# An antibody Fv against a Salegentibacter YybH family protein

The target was a YybH family protein from Salegentibacter.

Target sequence: MKNSISLLMFILLISLSVHSQTAPANSANVEDVIHERTQMMVQKINDGDHKSFASFFAEDATMKLTGTEAFTGREAIAEAHRPMTENGMQIEIESDEIFYNEDFVTETGSYKIFTADGEQVDYGDFMTLWKNIDGNWQIYRDVISSSGK

Starting Fv, with VH and VL each numbered sequentially: VH: DVQLQESGPSLVKPSQTLSLTCSVTGDSVTSGSWSWIRKFPGNRLEYMGYVNKSGEPIYNPSLKSRISITRDTSKNQYYLDLNSVTTEDTATYYCANYLGPYWGQGTLVTVSA VL: DIVLTQSPATLSVTPGNSVSLSCRASQSVLFLLHWYQQKSHESPRLLIKYAKVRLSGIPSRFSGSGSGTDFTLSINSVETEDFGMYFCQQIFAPNNTFGGGTKLEIK

In silico complex, binder last:
Amino acid sequence: MKNSISLLMFILLISLSVHSQTAPANSANVEDVIHERTQMMVQKINDGDHKSFASFFAEDATMKLTGTEAFTGREAIAEAHRPMTENGMQIEIESDEIFYNEDFVTETGSYKIFTADGEQVDYGDFMTLWKNIDGNWQIYRDVISSSGK
Amino acid sequence: DVQLQESGPSLVKPSQTLSLTCSVTGDSVTSGSWSWIRKFPGNRLEYMGYVNKSGEPIYNPSLKSRISITRDTSKNQYYLDLNSVTTEDTATYYCANYLGPYWGQGTLVTVSA
Amino acid sequence: DIVLTQSPATLSVTPGNSVSLSCRASQSVLFLLHWYQQKSHESPRLLIKYAKVRLSGIPSRFSGSGSGTDFTLSINSVETEDFGMYFCQQIFAPNNTFGGGTKLEIK
């Protein structure tokens, strides 16, 4: 009885300690953070929540889609995605490269967009500039290049 | 088998509110997004707006000051209210689900004194 | 407002021949464009969604292509039941503008 309770507390404390130790601050730690934020953001759009998707962007962010004027600010970015969320579309993202320099990360990768029924309607590549604002990584510039015809 | 049917007045006086009902059968009004579209004399189509699955209306900005789209989940209906009508609002009004394929038969509404 | 310009306004075709109907947007609407058919005294019928995705039950002779500003509805081997009006609709901007239509008629 005592050993079982003590072991569970030890396992939980060890997990917290291991999580709070110490990989040196380096590009691998930042890469993991950016990958996690990218996945969280994609999940918001895939759950139909274009407003929460837009909250991953800085207040003065711009997003440039193929063939459109740039969208500036969270409200415009959210509304640009309303057609996709209202129609149950699903985005797949595959991150390729991450380049870290201080308060900026450049992420490159590819995307596909599917209907709710699984039909692919778009695909292409992206380059996303993340900015660290008071310890919070937010998208500052996003350029999406559609290869769909 | 989803069916939509418009109902309401065929004649409305200028400055009054045009009110139409769409009855939905074969699906729940909360399971989809539901639109109003009108066709003017001369065959021009205008998208008026829709109510989405969560009940949020999205309006054509040109109508935003005059239009209301609402729903009643207990009756499985959704509604169009268009305020301050003029003779330019004379059209055939359709209800439809947002993505198709389901459309009502349409109802002609004439606005005249 | 995003303007959709459909051309030609009227297209005369002999059954069995193939046709292409054009829809051009005044600015990019990405892939967010629908095609409808409307026959006399009927409600519009959605044929193609998102530029390219044919709805279930629509014959395979109908296909859509394009993105951005230039869109095409193709009908291979037109059948007599295909005559009528064809409209494009953009769903990019909230006003969801329709084009002026193309009338497909027998030659």

All structures and effects on binding described here were computed, and none has been tested by experiment.

## The VL CDR1 and CDR2 surface

The first variant modified the binder through three VL mutations, leucine 30 to histidine, leucine 32 to threonine and valine 53 to threonine, and its predicted affinity fell sharply. In the starting design, VL Leu30 lay against target Leu65 and Thr68, VL Leu32 against target Pro83, and VL Val53 against target Glu119. The variant could not be placed reliably on the target, so there were no new contacts to inspect. Making three hydrophobic contact residues more polar may have cost too much packing, but their separate effects were unknown. The starting design remained the baseline.

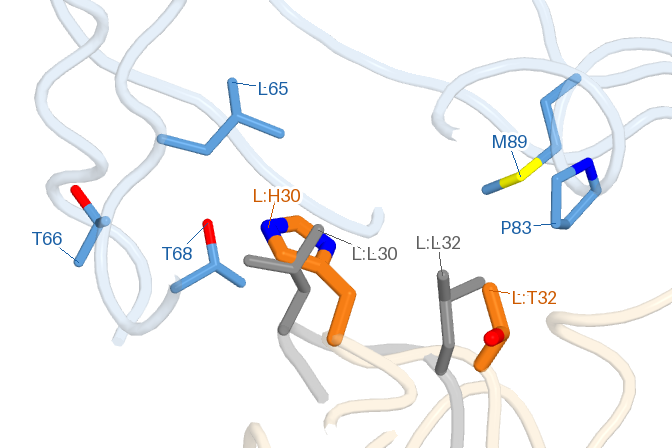
VL leucine 30 to histidine and leucine 32 to threonine, with old side chains in gray, new ones in orange, and target Leu65, Thr66, Thr68, Pro83 and Met89 in blue. Each close-up shows one of several predicted models, with close polar atoms joined by dashes; the discussion ignores those that don't recur across predictions.

When the binder took on VL tyrosine 50 to alanine, its modelled engagement with the target was severely impaired. The tyrosine had hydrogen-bonded to target Asn87 and packed against that residue, Met89, Thr115 and Val121. Alanine reached only Val121. New contacts appeared elsewhere, including VL Leu32 with target Met89 and VL Lys49 with target Thr115, while VL Lys52 and Phe92 lost their packing on target Lys149 and Phe71, respectively. The neighbours apparently could not replace a ring that supplied both a broad surface and a polar tip.

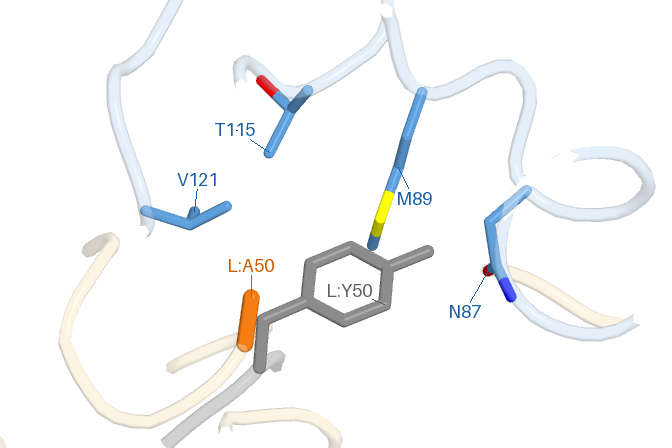
VL tyrosine 50 to alanine, beside target Asn87, Met89, Thr115 and Val121.

Engineered into the baseline, VL leucine 32 to tryptophan tightened predicted binding. Leucine had touched only target Pro83, whereas the indole spread across Pro83, Met84 and Asn87 in a target helix and reached Met89 in the following loop. Proline rings and methionine side chains make good partners for an aromatic face. The wider coverage probably outweighed the loss of the contact between VL Phe31 and target Met89, and VL Trp32 was carried forward.

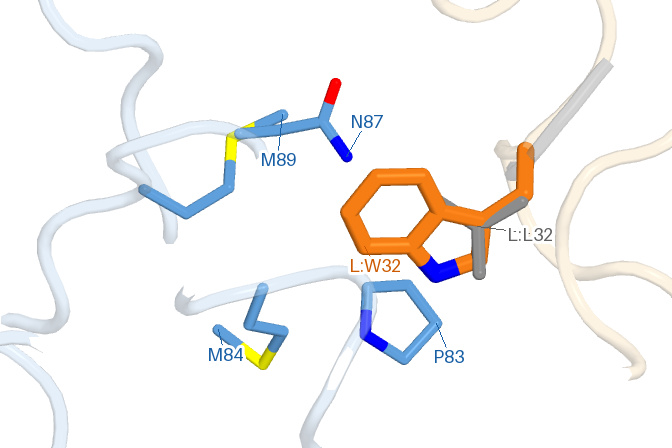
VL leucine 32 to tryptophan, with target Pro83, Met84, Asn87 and Met89.

The next variant altered the binder through VL tyrosine 50 to asparagine, and its computed affinity dropped steeply. No dependable model of the complex emerged. Asparagine can form hydrogen bonds, but it is much shorter than tyrosine and would be unlikely to span target Asn87, Met89, Thr115 and Val121. Together with the alanine result, this suggested that the position depended on the reach and surface of the ring.

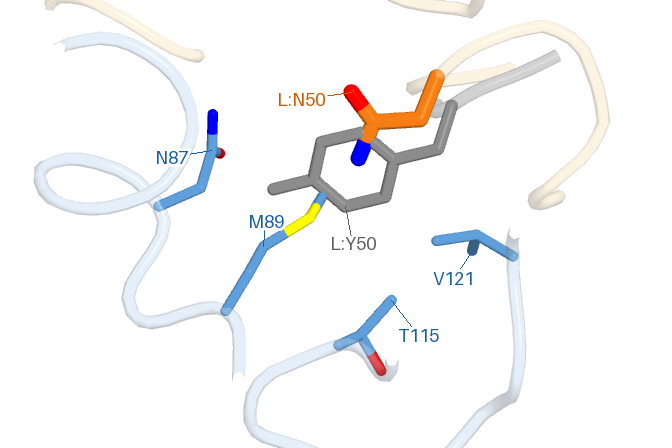
VL tyrosine 50 to asparagine, near target Asn87, Met89, Thr115 and Val121.

## VH CDR2 and VL CDR3

With VH isoleucine 58 to tryptophan, the binder was expected to engage the target far less well. The isoleucine, in CDR2, had rested against target Arg82, but tryptophan found no lasting contact. Two nearby polar interactions also disappeared: the hydrogen bond from VH Asn52 to target Glu86 and the salt bridge from VH Glu56 to target Arg82. The indole may have been too bulky to let this loop sit properly against the helix.

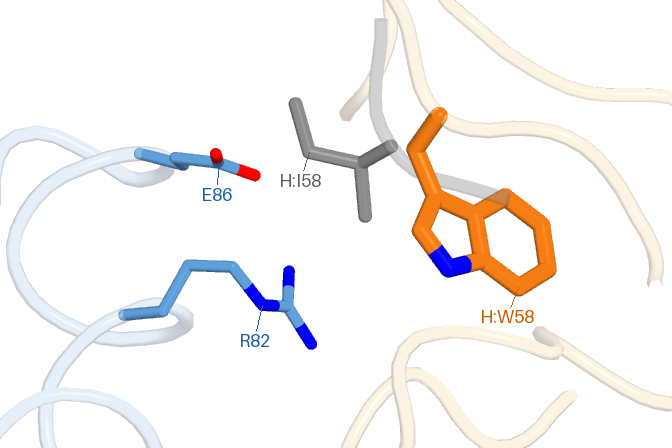
VH isoleucine 58 to tryptophan, with target Arg82 and Glu86.

Introduced into the baseline, VL asparagine 96 to histidine strengthened predicted binding. Neither residue at this CDR3 position made a persistent contact with the target, so the contacts did not explain the gain. An effect on loop shape or on the pairing of VH with VL was possible, but remained conjecture. VL His96 joined VL Trp32 in the baseline.

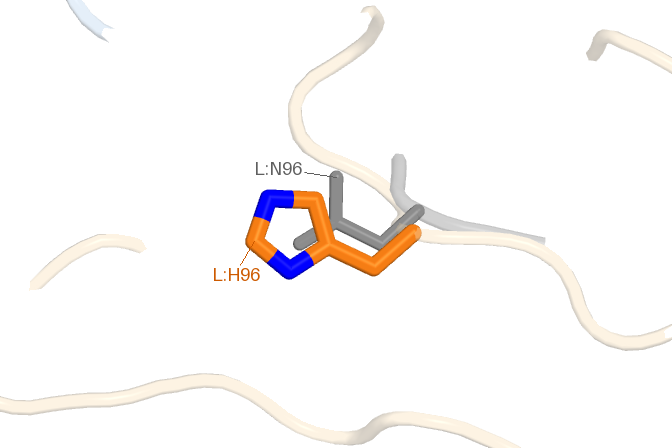
VL asparagine 96 to histidine, with no target residue near enough to be drawn.

## Around target Pro83 and Asn87

Three mutations modified the binder next, VH asparagine 52 to histidine, VH leucine 99 to threonine and VL tryptophan 32 to valine, and its predicted affinity fell a long way. In the baseline, VH Asn52 hydrogen-bonded to target Glu86, VH Leu99 touched target Asn87, and VL Trp32 covered the target patch from Pro83 to Met89. All three mutations therefore bore on the same helix, and the variant had no convincing bound arrangement. Losing the indole was a plausible contributor, although this variant could not separate it from the VH changes.

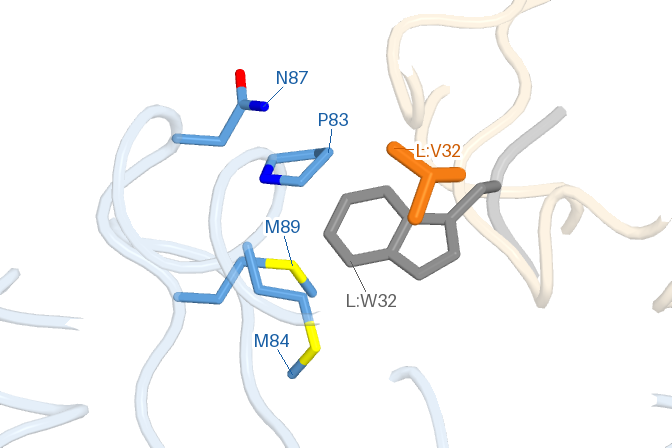
VL tryptophan 32 to valine, beside target Pro83, Met84, Asn87 and Met89.

When the binder took on VL tryptophan 32 to leucine alone, its modelled engagement was greatly weakened. Back at its original identity, the position touched only target Pro83 and gave up Met84, Asn87 and Met89. A hydrogen bond that VH Tyr98 made to target Asn87 in the baseline was also lost. VL Phe31 recovered target Met89 and VH Tyr50 gained a hydrogen bond to target Glu86, but these did not compensate. The reversal supported the value of the large ring, this time with VL His96 present.

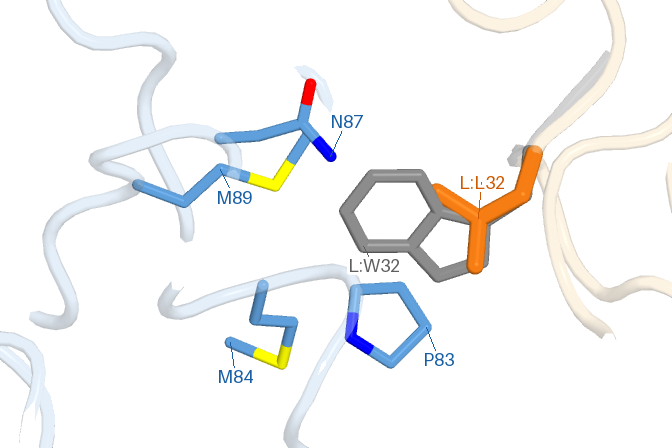
VL tryptophan 32 to leucine, with target Pro83, Met84, Asn87 and Met89.

## Loop positions outside the contact surface

Built into the baseline together, VH valine 29 to isoleucine, VH proline 101 to aspartate and VL alanine 93 to glycine tightened computed binding. These positions, in VH CDR1, VH CDR3 and VL CDR3, had no stable contact with the target before or after. Elsewhere, VH Tyr50 gained a hydrogen bond to target Glu86, and VH Leu99 was left only grazing target Asn87. Removing a proline and adding a glycine both give a backbone more freedom, so the loops may have settled differently. No single mutation could be credited, and all three were carried forward.

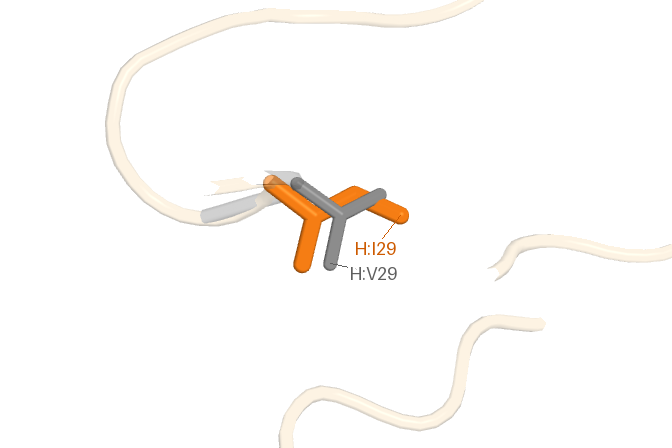
VH valine 29 to isoleucine, with no target residue within drawing distance.

## Target Arg82, Glu86 and the Leu65 loop

The binder was then changed through VH isoleucine 58 to glutamate, VL leucine 30 to threonine and VL tryptophan 32 to leucine, and its predicted affinity declined sharply. VH Glu58 formed a salt bridge with target Arg82, but also sat near the negative charge of target Glu79. Meanwhile VH Glu56 lost its own bridge to that arginine, and VH Tyr50 and Asn52 lost their hydrogen bonds to target Glu86. In effect, one salt bridge had been traded for another in a poorer network.

On the VL side, Thr30 lost the faint contacts that leucine had made with target Leu65, Thr66 and Thr68, and Leu32 again reached only target Pro83. That reversal had been very costly by itself, so the result could not be pinned on the glutamate.

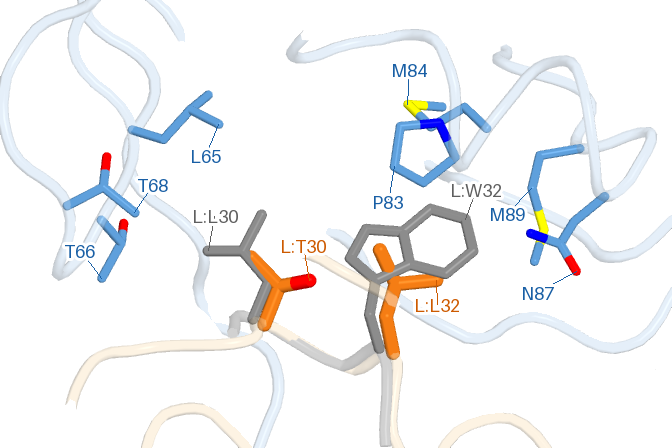
VL tryptophan 32 to leucine and leucine 30 to threonine, with target Leu65, Thr66, Thr68, Pro83, Met84, Asn87 and Met89.

With VH tyrosine 98 to asparagine, VH leucine 99 to histidine and VL phenylalanine 92 to leucine, engagement was expected to be much poorer. VH Tyr98 had packed against target Glu86 and hydrogen-bonded to target Asn87. Asparagine did neither, although the new VH His99 supplied a hydrogen bond to target Asn87. VL Phe92 had lain against target Leu65, Thr68 and Phe71, whereas leucine merely brushed target Arg82 and Pro83.

VH CDR2 suffered too, as Asn52 lost its hydrogen bond to target Glu86, and Glu56 and Ile58 lost their hold on target Arg82. Removing two aromatic rings may have shifted the seating of the Fv, though the three mutations were not tested separately.

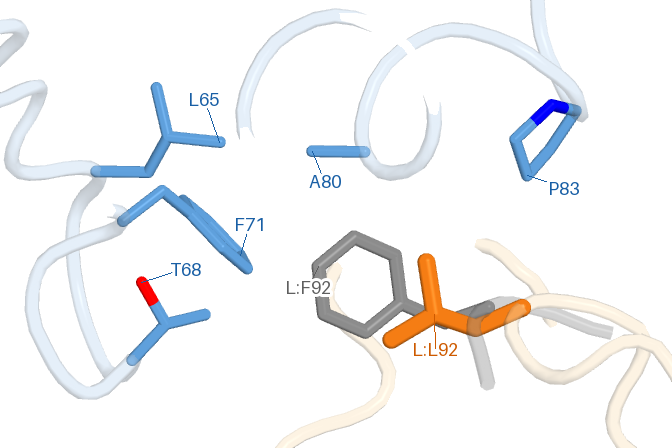
VL phenylalanine 92 to leucine, near target Leu65, Thr68, Phe71, Ala80 and Pro83.

Placed in the baseline, VH tyrosine 50 to alanine greatly loosened predicted binding. This CDR2 tyrosine had both packed against target Glu86 and hydrogen-bonded to it, and alanine kept no regular contact. Once again the VH Asn52 hydrogen bond, the VH Glu56 salt bridge and the VH Ile58 packing went together. A new hydrogen bond from VH Tyr98 to target Glu86 and a salt bridge from VL Lys49 to target Asp117 did not make up the difference. The ring probably helped to position its neighbours against the helix.

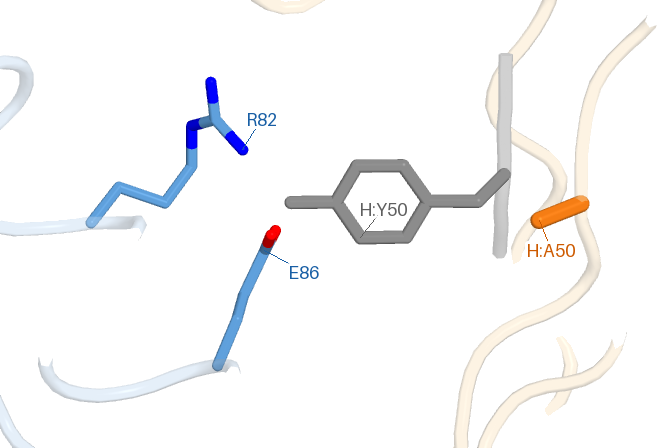
VH tyrosine 50 to alanine, beside target Arg82 and Glu86.

## VL residues facing target Asn87

Another variant modified the binder through VL tyrosine 50 to glycine, and its computed affinity fell heavily. The complex could not be modelled with confidence. Glycine removed the whole side chain that had met target Asn87, Met89, Thr115 and Val121, and may also have made CDR2 more flexible. As with alanine and asparagine, loss of the large, hydrogen-bonding ring was the simplest explanation.

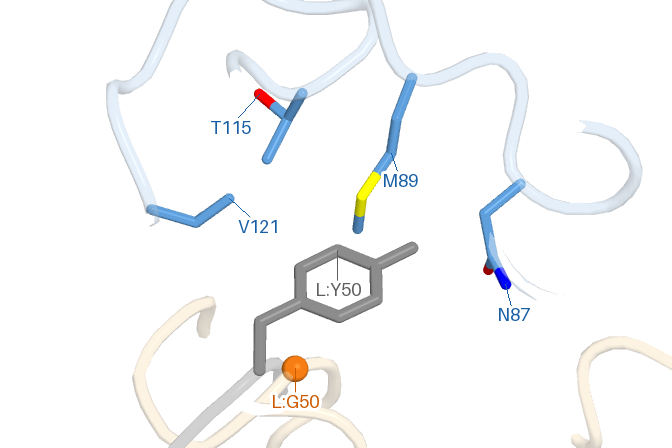
VL tyrosine 50 to glycine, with target Asn87, Met89, Thr115 and Val121.

When the binder took on VL isoleucine 91 to valine, its predicted engagement was impaired, though less severely. The isoleucine, in CDR3, had made glancing contacts with target Pro83 and Asn87. Valine, one carbon smaller, kept only the touch on Pro83 and may have left a small gap beside the helix.

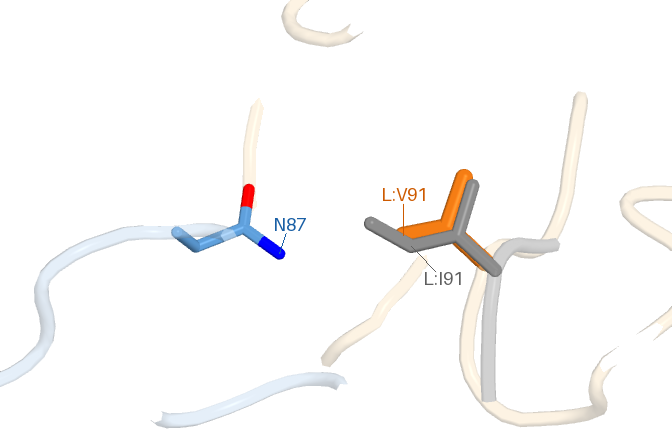
VL isoleucine 91 to valine, near target Asn87.

Engineered into the same baseline, VL isoleucine 91 to tyrosine loosened modelled binding. Tyrosine grazed target Pro83 and Asn87 much as isoleucine had, so the contacts offered no clear reason for the decline. Since both a smaller and a larger residue did worse, the shape of isoleucine may have suited the packing within the Fv.

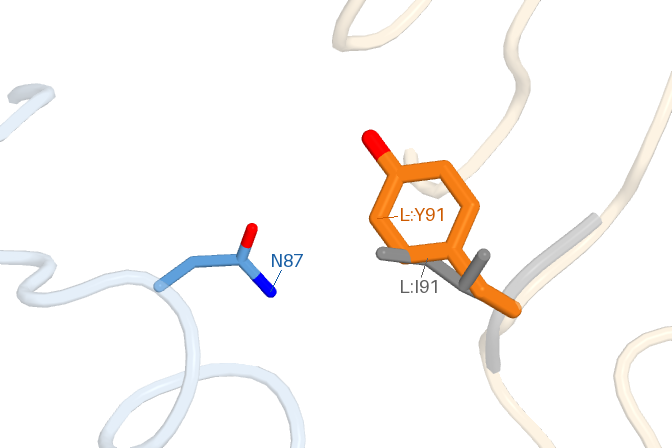
VL isoleucine 91 to tyrosine, near target Asn87.

## The whole interface

The best design combined VL leucine 32 to tryptophan, alanine 93 to glycine and asparagine 96 to histidine with VH valine 29 to isoleucine and proline 101 to aspartate. Its predicted binding was far better than that of the starting Fv, and its interface was modelled with confidence. Of the five new residues, only VL Trp32 made steady contact with the target.

Final sequence: VH: DVQLQESGPSLVKPSQTLSLTCSVTGDSITSGSWSWIRKFPGNRLEYMGYVNKSGEPIYNPSLKSRISITRDTSKNQYYLDLNSVTTEDTATYYCANYLGDYWGQGTLVTVSA VL: DIVLTQSPATLSVTPGNSVSLSCRASQSVLFWLHWYQQKSHESPRLLIKYAKVRLSGIPSRFSGSGSGTDFTLSINSVETEDFGMYFCQQIFGPNHTFGGGTKLEIK

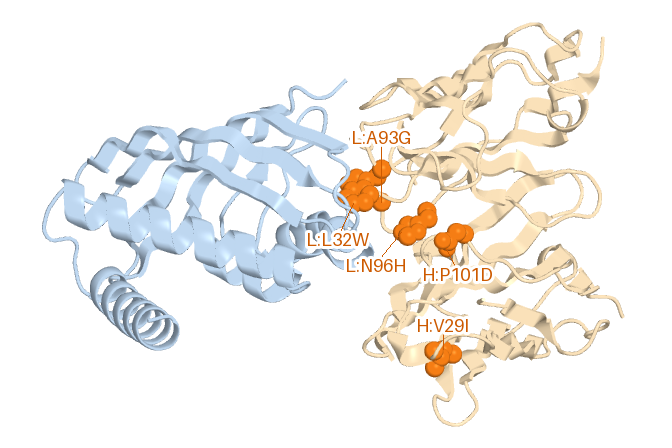
The final complex, with the target in pale blue, the binder in pale orange and the side chains that differ from the start as orange spheres.

The predictions favored aromatic side chains around the target's Pro83 to Met89 stretch: tryptophan at VL 32 to cover the proline and methionines, and tyrosine at VL 50 to hydrogen-bond to target Asn87 while reaching Thr115 and Val121. Target Arg82 and Glu86 were best served by a VH CDR2 network, with Tyr50 and Asn52 hydrogen-bonding to the glutamate, Glu56 pairing with the arginine and Ile58 packing against it. The best model also kept VH Tyr98 on target Glu86 and Asn87, VL Phe92 on target Leu65, Thr68 and Phe71, and VL Phe31 on target Ile113, Val121 and Asp122, although none of these three was tested alone.

The predictions argued against shrinking VL Trp32 or either Tyr50, putting tryptophan at VH 58, replacing VL Ile91 with valine or tyrosine, and making several hydrophobic VL contacts polar at once. They favored broader packing that left the existing polar network intact, with room for further gains at loop positions outside the contact surface.